# Mutational analysis of a minibinder against a bacterial Immunity protein 35 domain

The target was a bacterial Immunity protein 35 domain-containing protein, represented by this sequence: MTDLLTLAFEWRKSNGYIDKGGVIVLLDYEIQGWVDLLRNPEHWEPGCIAITEDGTLYKAIGGNSYDGADRWQILEKI

The starting design was a 71-residue minibinder: NPRRGVKLKRFTVIEVELRRNLKGEWQAHIRLELEDLEGREYEDFHILPLGGSFEKVDRFFRRVANSVEPQ

Computed backbone of the complex, before any changes:
Amino acid sequence: MTDLLTLAFEWRKSNGYIDKGGVIVLLDYEIQGWVDLLRNPEHWEPGCIAITEDGTLYKAIGGNSYDGADRWQILEKI
Amino acid sequence: NPRRGVKLKRFTVIEVELRRNLKGEWQAHIRLELEDLEGREYEDFHILPLGGSFEKVDRFFRRVANSVEPQ
Repeated sequence: MTDLLTLAFEWRKSNGYIDKGGVIVLLDYEIQGWVDLLRNPEHWEPGCIAITEDGTLYKAIGGNSYDGADRWQILEKI
Repeated sequence: NPRRGVKLKRFTVIEVELRRNLKGEWQAHIRLELEDLEGREYEDFHILPLGGSFEKVDRFFRRVANSVEPQ
């Protein structure tokens, strides 16, 4: 958990996304991307973790690797 | 609270950059602009592996294209 927050922050720092808002998406501790607002779970692999800048975590659940995920499920709010 | 997908009017590929990651693996860094049916625009950024084929890139674009309403 702390490792994911650190990864997201370090990516924002290295890429100029500090204070840009939005949501970092990771899979297996690897950065998968960033979106300005979390939508369309089907654009992502099931199992992705999304972290908002304020620290809320979501998981992409359901679906399959071909069609993408069915929905974002909230995991925790920090 | 699962979030649901929205339907898109269009999407535009703004930039594709090929980079090697720290492990020496090639990745496509893809920046998109998305427009929903209400005309709202937003930016997405994706990092996709290029492990000897474009299969993951193909799957990604298919997923995004499936969100677009026919014009």

In the starting complex, the binder's third strand paired with the target through backbone hydrogen bonds to target Gln32, Trp34 and Asp36. The binder's helix lay across target Glu42, His43 and Glu45 and the loop from Ser65 to Gly68, while its N-terminal loop reached target Leu38, Arg39 and Asn40.

All structures and effects on binding described here were computed, and none was measured. Each mutant was made from the current lead, the best design up to that point, and compared with it.

## The paired strand

The E43T mutation altered binder Glu43, which rested against target Trp34 and hydrogen-bonded through its backbone to target Asp36. By the model, the mutant was about as likely to bind as the starting design, which remained the current lead. Thr43 made the same contacts, probably because the backbone bonds did not depend on a glutamate side chain.

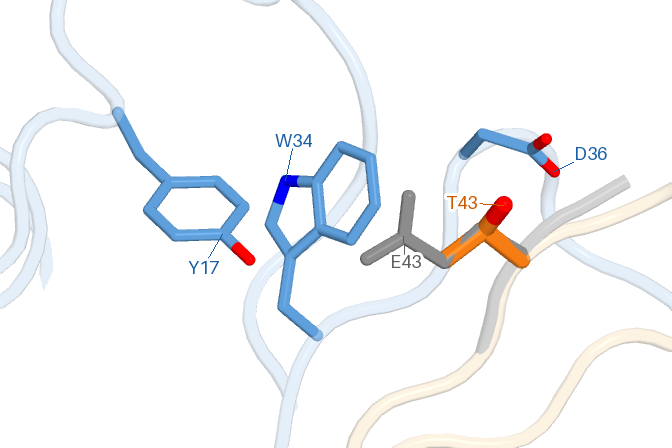
The E43T site, with the old side chain in gray, the new one in orange, and target Tyr17, Trp34 and Asp36 in blue. Here and below, any dashes link polar atoms that lie close in one sampled model; the text goes by what most predictions agree on, which may be fewer bonds.

F45V replaced binder Phe45, which lay against target Trp11 and Trp34 and paired with the backbone of the latter. The model judged this mutant more likely to bind, and it became the current lead. Val45 kept the interactions with Trp34, while binder Ile47 took over the contact with Trp11. Binder Arg19 gained a hydrogen bond to target Asn15, and binder Arg59 lost its bond to the backbone of target Ser65. A smaller, β-branched residue, well suited to a strand, may have let its neighbors settle closer to the target.

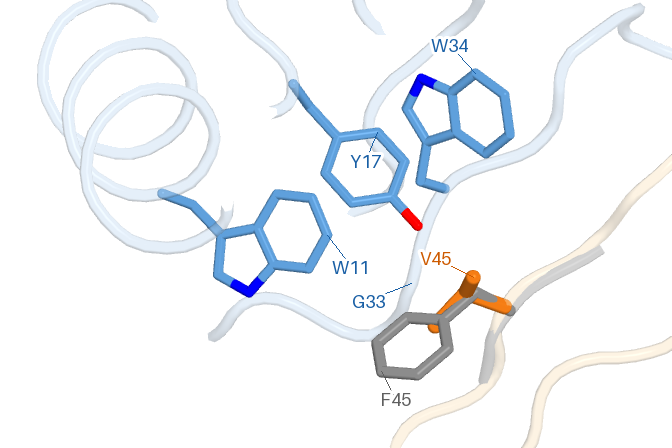
F45V beside target Trp11, Tyr17, Gly33 and Trp34.

## The binder's loops and helix

With Val45 in place, P2A changed binder Pro2, which only grazed target Trp72. The predicted likelihood of binding stayed about level, and proline was retained. Ala2 lay against target Arg71, a peripheral contact that apparently added little.

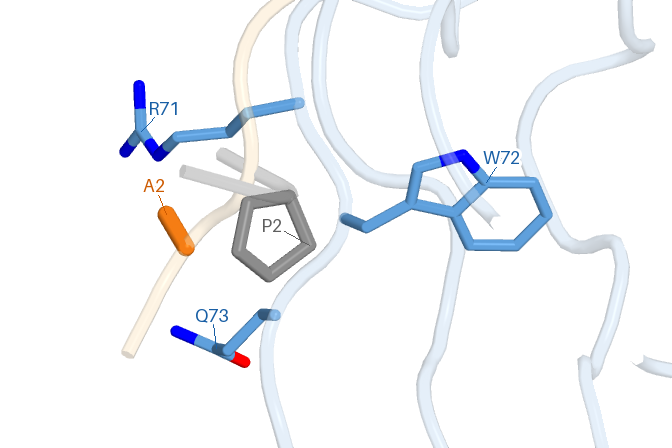
P2A near target Arg71, Trp72 and Gln73, with the old binder superimposed on the new pose.

In the binder's helix, R63F replaced an arginine that contacted target Glu42, His43 and Gly68, formed a salt bridge with Glu45 and hydrogen-bonded to the backbone of Ser65. This mutant was less likely to bind, by the model, and was discarded. Phe63 touched only target His43. Hydrogen bonds from binder Val6 to target Asn40 and from binder Ser67 to target Glu42 also disappeared, although binder Lys56 gained one to target Gln32. The ring presumably could not replace a charged hydrogen-bond donor on this polar, acidic surface.

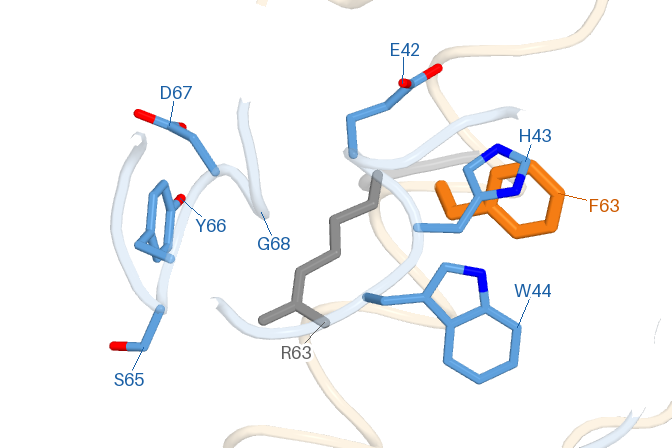
R63F among target Glu42, His43, Trp44 and the loop from Ser65 to Gly68.

K23D reversed the charge of binder Lys23, a loop residue that formed a salt bridge with target Glu30. The model found binding about equally likely, so the current lead stood. Asp23 had no persistent partner, while binder Pro2 came to rest on target Tyr58. The bridge may have been worth little, as is common for ion pairs exposed to water.

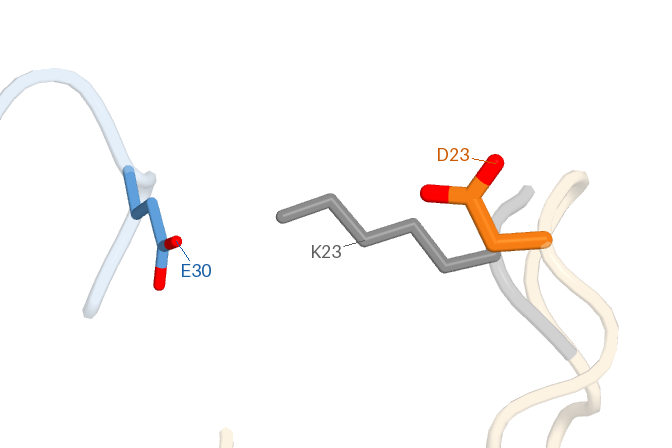
K23D and target Glu30.

P2F put an aromatic ring in place of binder Pro2 and its glancing contact with target Trp72. Binding was neither more nor less likely in the model, and the mutation was not kept. Phe2 formed no lasting contact, suggesting that it found no pocket within reach.

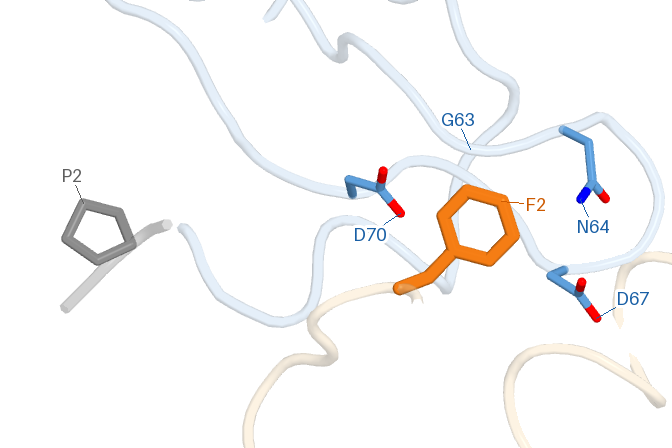
P2F with target Gly63, Asn64, Asp67 and Asp70, the old binder overlaid on the new pose.

R62S shortened binder Arg62, which in the current lead lay against target Tyr66, hydrogen-bonded to its side chain and backbone, and formed a salt bridge with target Asp67. The mutant was predicted to be about as likely to bind, and arginine stayed. Ser62 made no stable contact, while binder Pro2 met target Arg71. Losing so much at so little cost was not explained by the contacts, although the polar bonds of Arg62 had been absent from the starting complex and may have been transient.

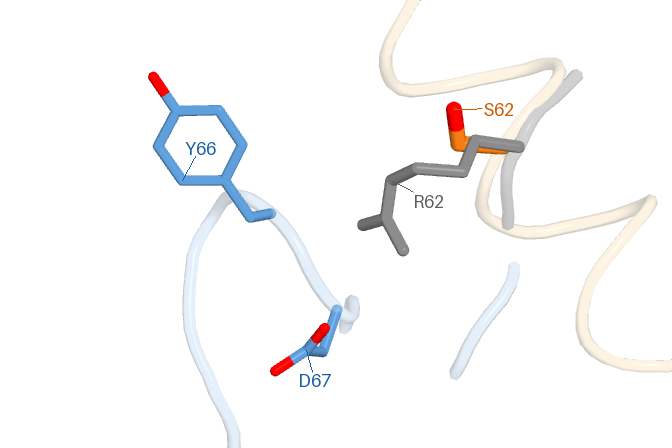
R62S opposite target Tyr66 and Asp67.

## The strand near target Trp11

I47T introduced a hydroxyl group at binder Ile47, which nestled against target Trp11, Gln32 and Gly33 and paired with the Gln32 backbone. By the model, binding became less likely, and isoleucine was retained. Thr47 preserved the interactions with Gln32 but lost Trp11 and Gly33. Binder Val45 now touched target Trp11, and binder Glu43 hydrogen-bonded to target Tyr17. Since threonine is also β-branched and the strand pairing survived, the loss of nonpolar bulk was the likely cause.

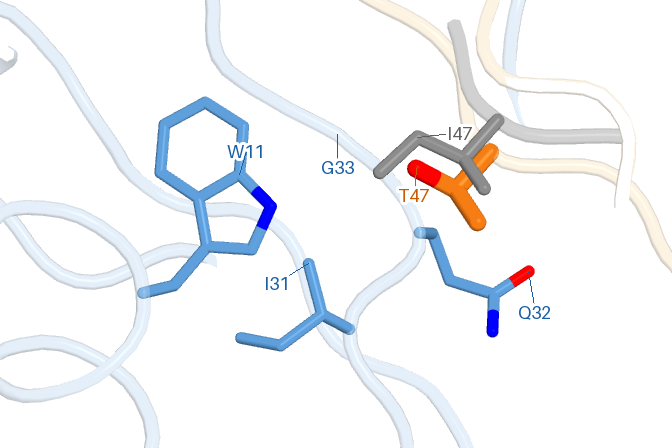
I47T alongside target Trp11, Ile31, Gln32 and Gly33.

## The N-terminus and the helix near target Ser65

R3W exchanged binder Arg3, then in faint contact with target Pro41, Arg71 and Trp72, for tryptophan. The modelled chance of binding hardly moved, and the current lead was unchanged. Trp3 merely skimmed target Leu38, Arg39, Pro41 and Trp72, probably burying too little of its ring to matter.

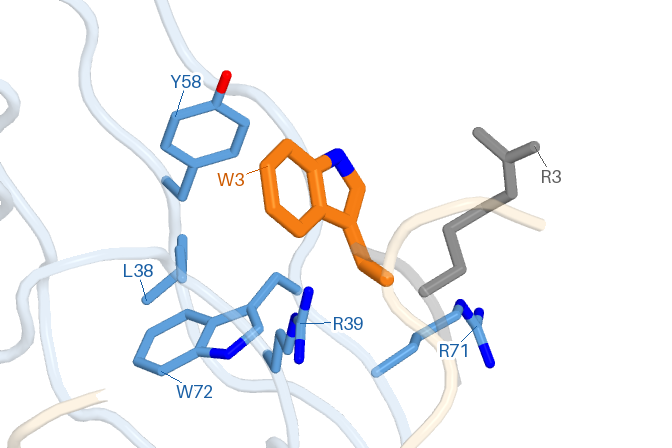
R3W with target Leu38, Arg39, Tyr58, Arg71 and Trp72.

R59S trimmed binder Arg59, a helix residue that leaned on target Ser65. The model rated this mutant about as likely to bind, and it was not adopted. Ser59 only brushed target Tyr66. Binder Arg63 lost its contact with target Gly68 and its salt bridge with target Glu45, but binder Lys56 formed a bridge to that glutamate. One positive side chain may thus have stood in for another.

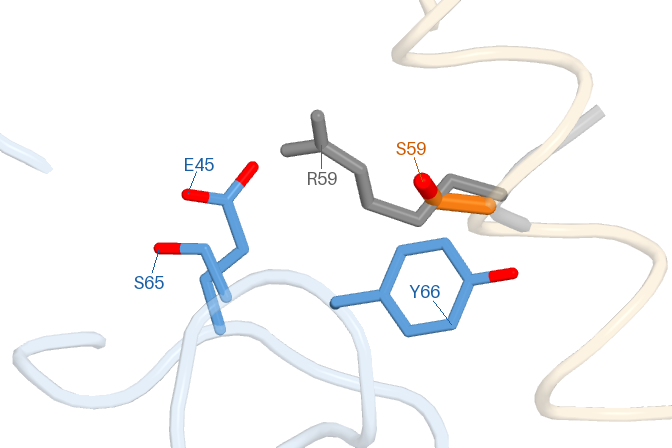
R59S near target Glu45, Ser65 and Tyr66.

P2G replaced the rigid binder Pro2, still at the fringe of target Trp72, with flexible glycine. The mutant and the current lead were similarly likely to bind, by the model, so proline remained. Gly2 made only slight contact with target Arg71 and Trp72, and backbone rigidity here seemed unimportant.

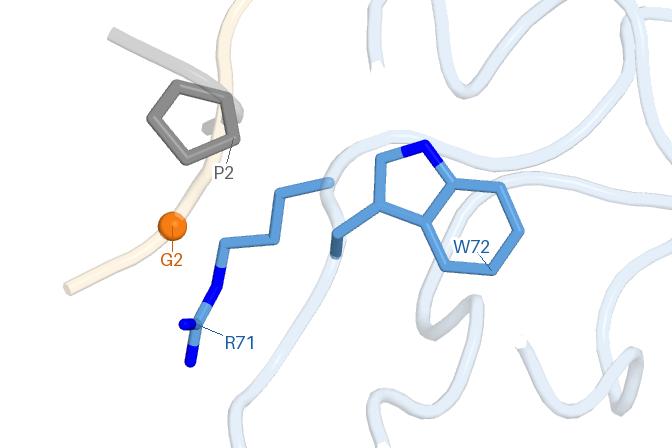
P2G beside target Arg71 and Trp72, with the old binder laid over the new pose.

## Around target Arg39

V6I added a carbon to binder Val6, which sat against target Arg39 and hydrogen-bonded through its backbone to target Asn40. Binding was more likely by the model, and this mutant, F45V+V6I, became the current lead. Ile6 kept the same partners, while target Arg39 gained a hydrogen bond to the backbone of binder Glu43 and a salt bridge with binder Asp44. The larger side chain may have steered Arg39 toward the binder's strand.

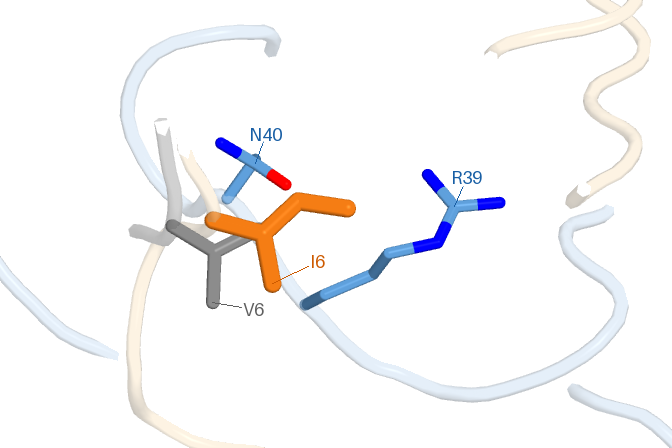
V6I next to target Arg39 and Asn40.

Y42R placed a positive charge at binder Tyr42, a strand residue lying against target Leu37 and Arg39. The model made this mutant less likely to bind, and it was set aside. Arg42 hydrogen-bonded to target Asn40 and still touched Arg39, bringing like charges together, and the binder adopted a different pose. Repulsion and the loss of aromatic packing were both plausible causes, which this mutant could not separate.

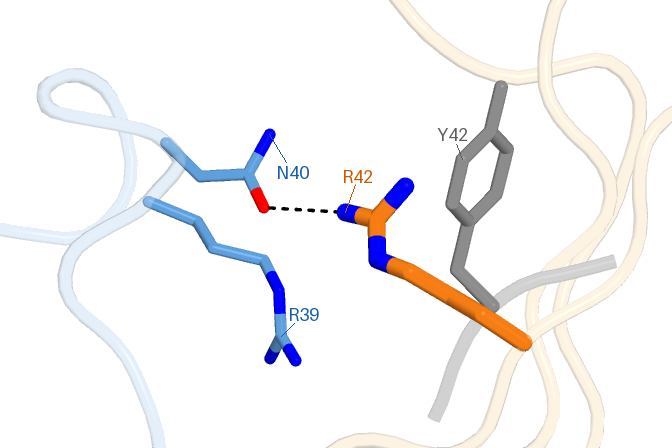
Y42R with target Arg39 and Asn40, the old binder superimposed on the new pose.

## The helix near target His43

S67T added a methyl group to binder Ser67, which hydrogen-bonded to target Glu42 and His43. The predicted likelihood of binding was essentially unchanged, and serine was kept. Thr67 retained the bond to His43 and rested against Glu42 without bonding to it, apparently an even exchange.

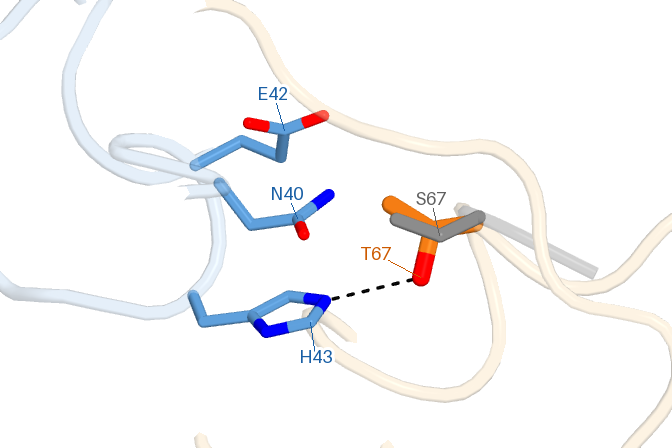
S67T beside target Asn40, Glu42 and His43.

R63N substituted a short, neutral amide for binder Arg63, which in the current lead touched target Glu42, His43 and Gly68 and bonded to Glu45 and the Ser65 backbone. The result was a design less likely to bind, by the model, so arginine stayed. Asn63 still touched Glu42 and His43 and hydrogen-bonded to the Glu42 backbone, but no longer reached Glu45, Ser65 or Gly68. Binder Arg59 picked up the bond to target Ser65. Together with R63F, this suggested that neither bulk nor polarity alone could replace the reach and charge of arginine.

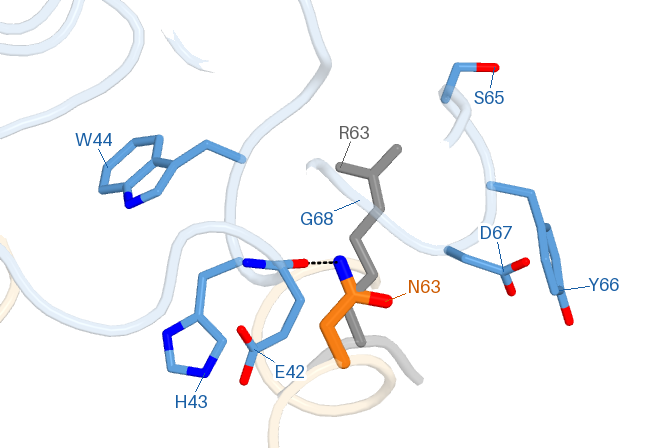
R63N among target Glu42, His43, Trp44 and residues Ser65 to Gly68.

## The N-terminus near target Tyr58

P2R introduced a charge at binder Pro2, which by now lay against target Leu38 and Tyr58. The model found the mutant about as likely to bind, and the current lead was retained. Arg2 gave up those contacts and only grazed target Asp70. As with alanine, phenylalanine and glycine, the result implied that this position contributed little.

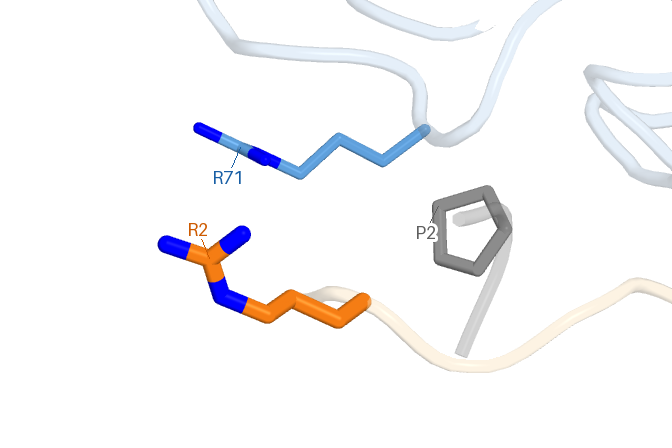
P2R near target Arg71, with the old binder overlaid on the new pose.

## The interface as a whole

The best design was F45V+V6I, which by the model was far more likely to bind than the starting design and had a confidently predicted interface.

Its sequence was: NPRRGIKLKRFTVIEVELRRNLKGEWQAHIRLELEDLEGREYEDVHILPLGGSFEKVDRFFRRVANSVEPQ

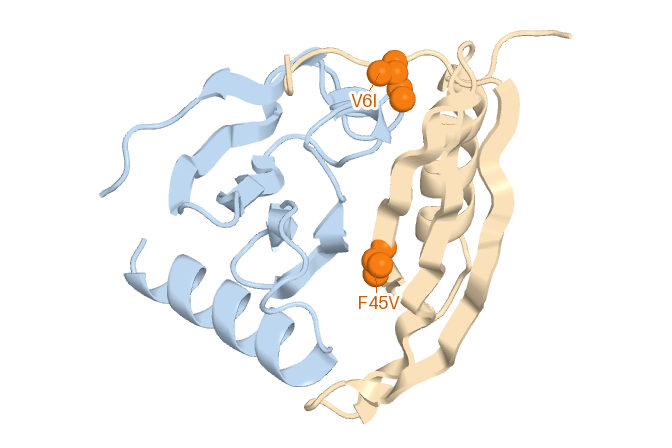
The final complex, with the target in pale blue, the binder in pale orange, and the side chains changed by F45V+V6I as orange spheres.

The predictions favored a binder whose strand paired, through residues 43, 45 and 47, with the backbone of target Asp36, Trp34 and Gln32. Along that strand they preferred compact valine to phenylalanine at position 45, and nonpolar isoleucine, large enough to reach target Trp11, at position 47. Around target Arg39, they favored isoleucine at binder position 6 and tyrosine at 42, with binder Asp44, itself never mutated, supplying a countercharge. In the helix, they favored arginine at position 63, long enough to engage both target Glu45 and the Ser65 backbone.

Binder positions 2, 3, 23, 43, 59, 62 and 67 tolerated the individual mutations tried, without predicted gain. The changes to avoid, by the model, were a smaller polar residue at binder position 47, a positive charge in place of the ring at 42, and an aromatic or short neutral side chain at 63.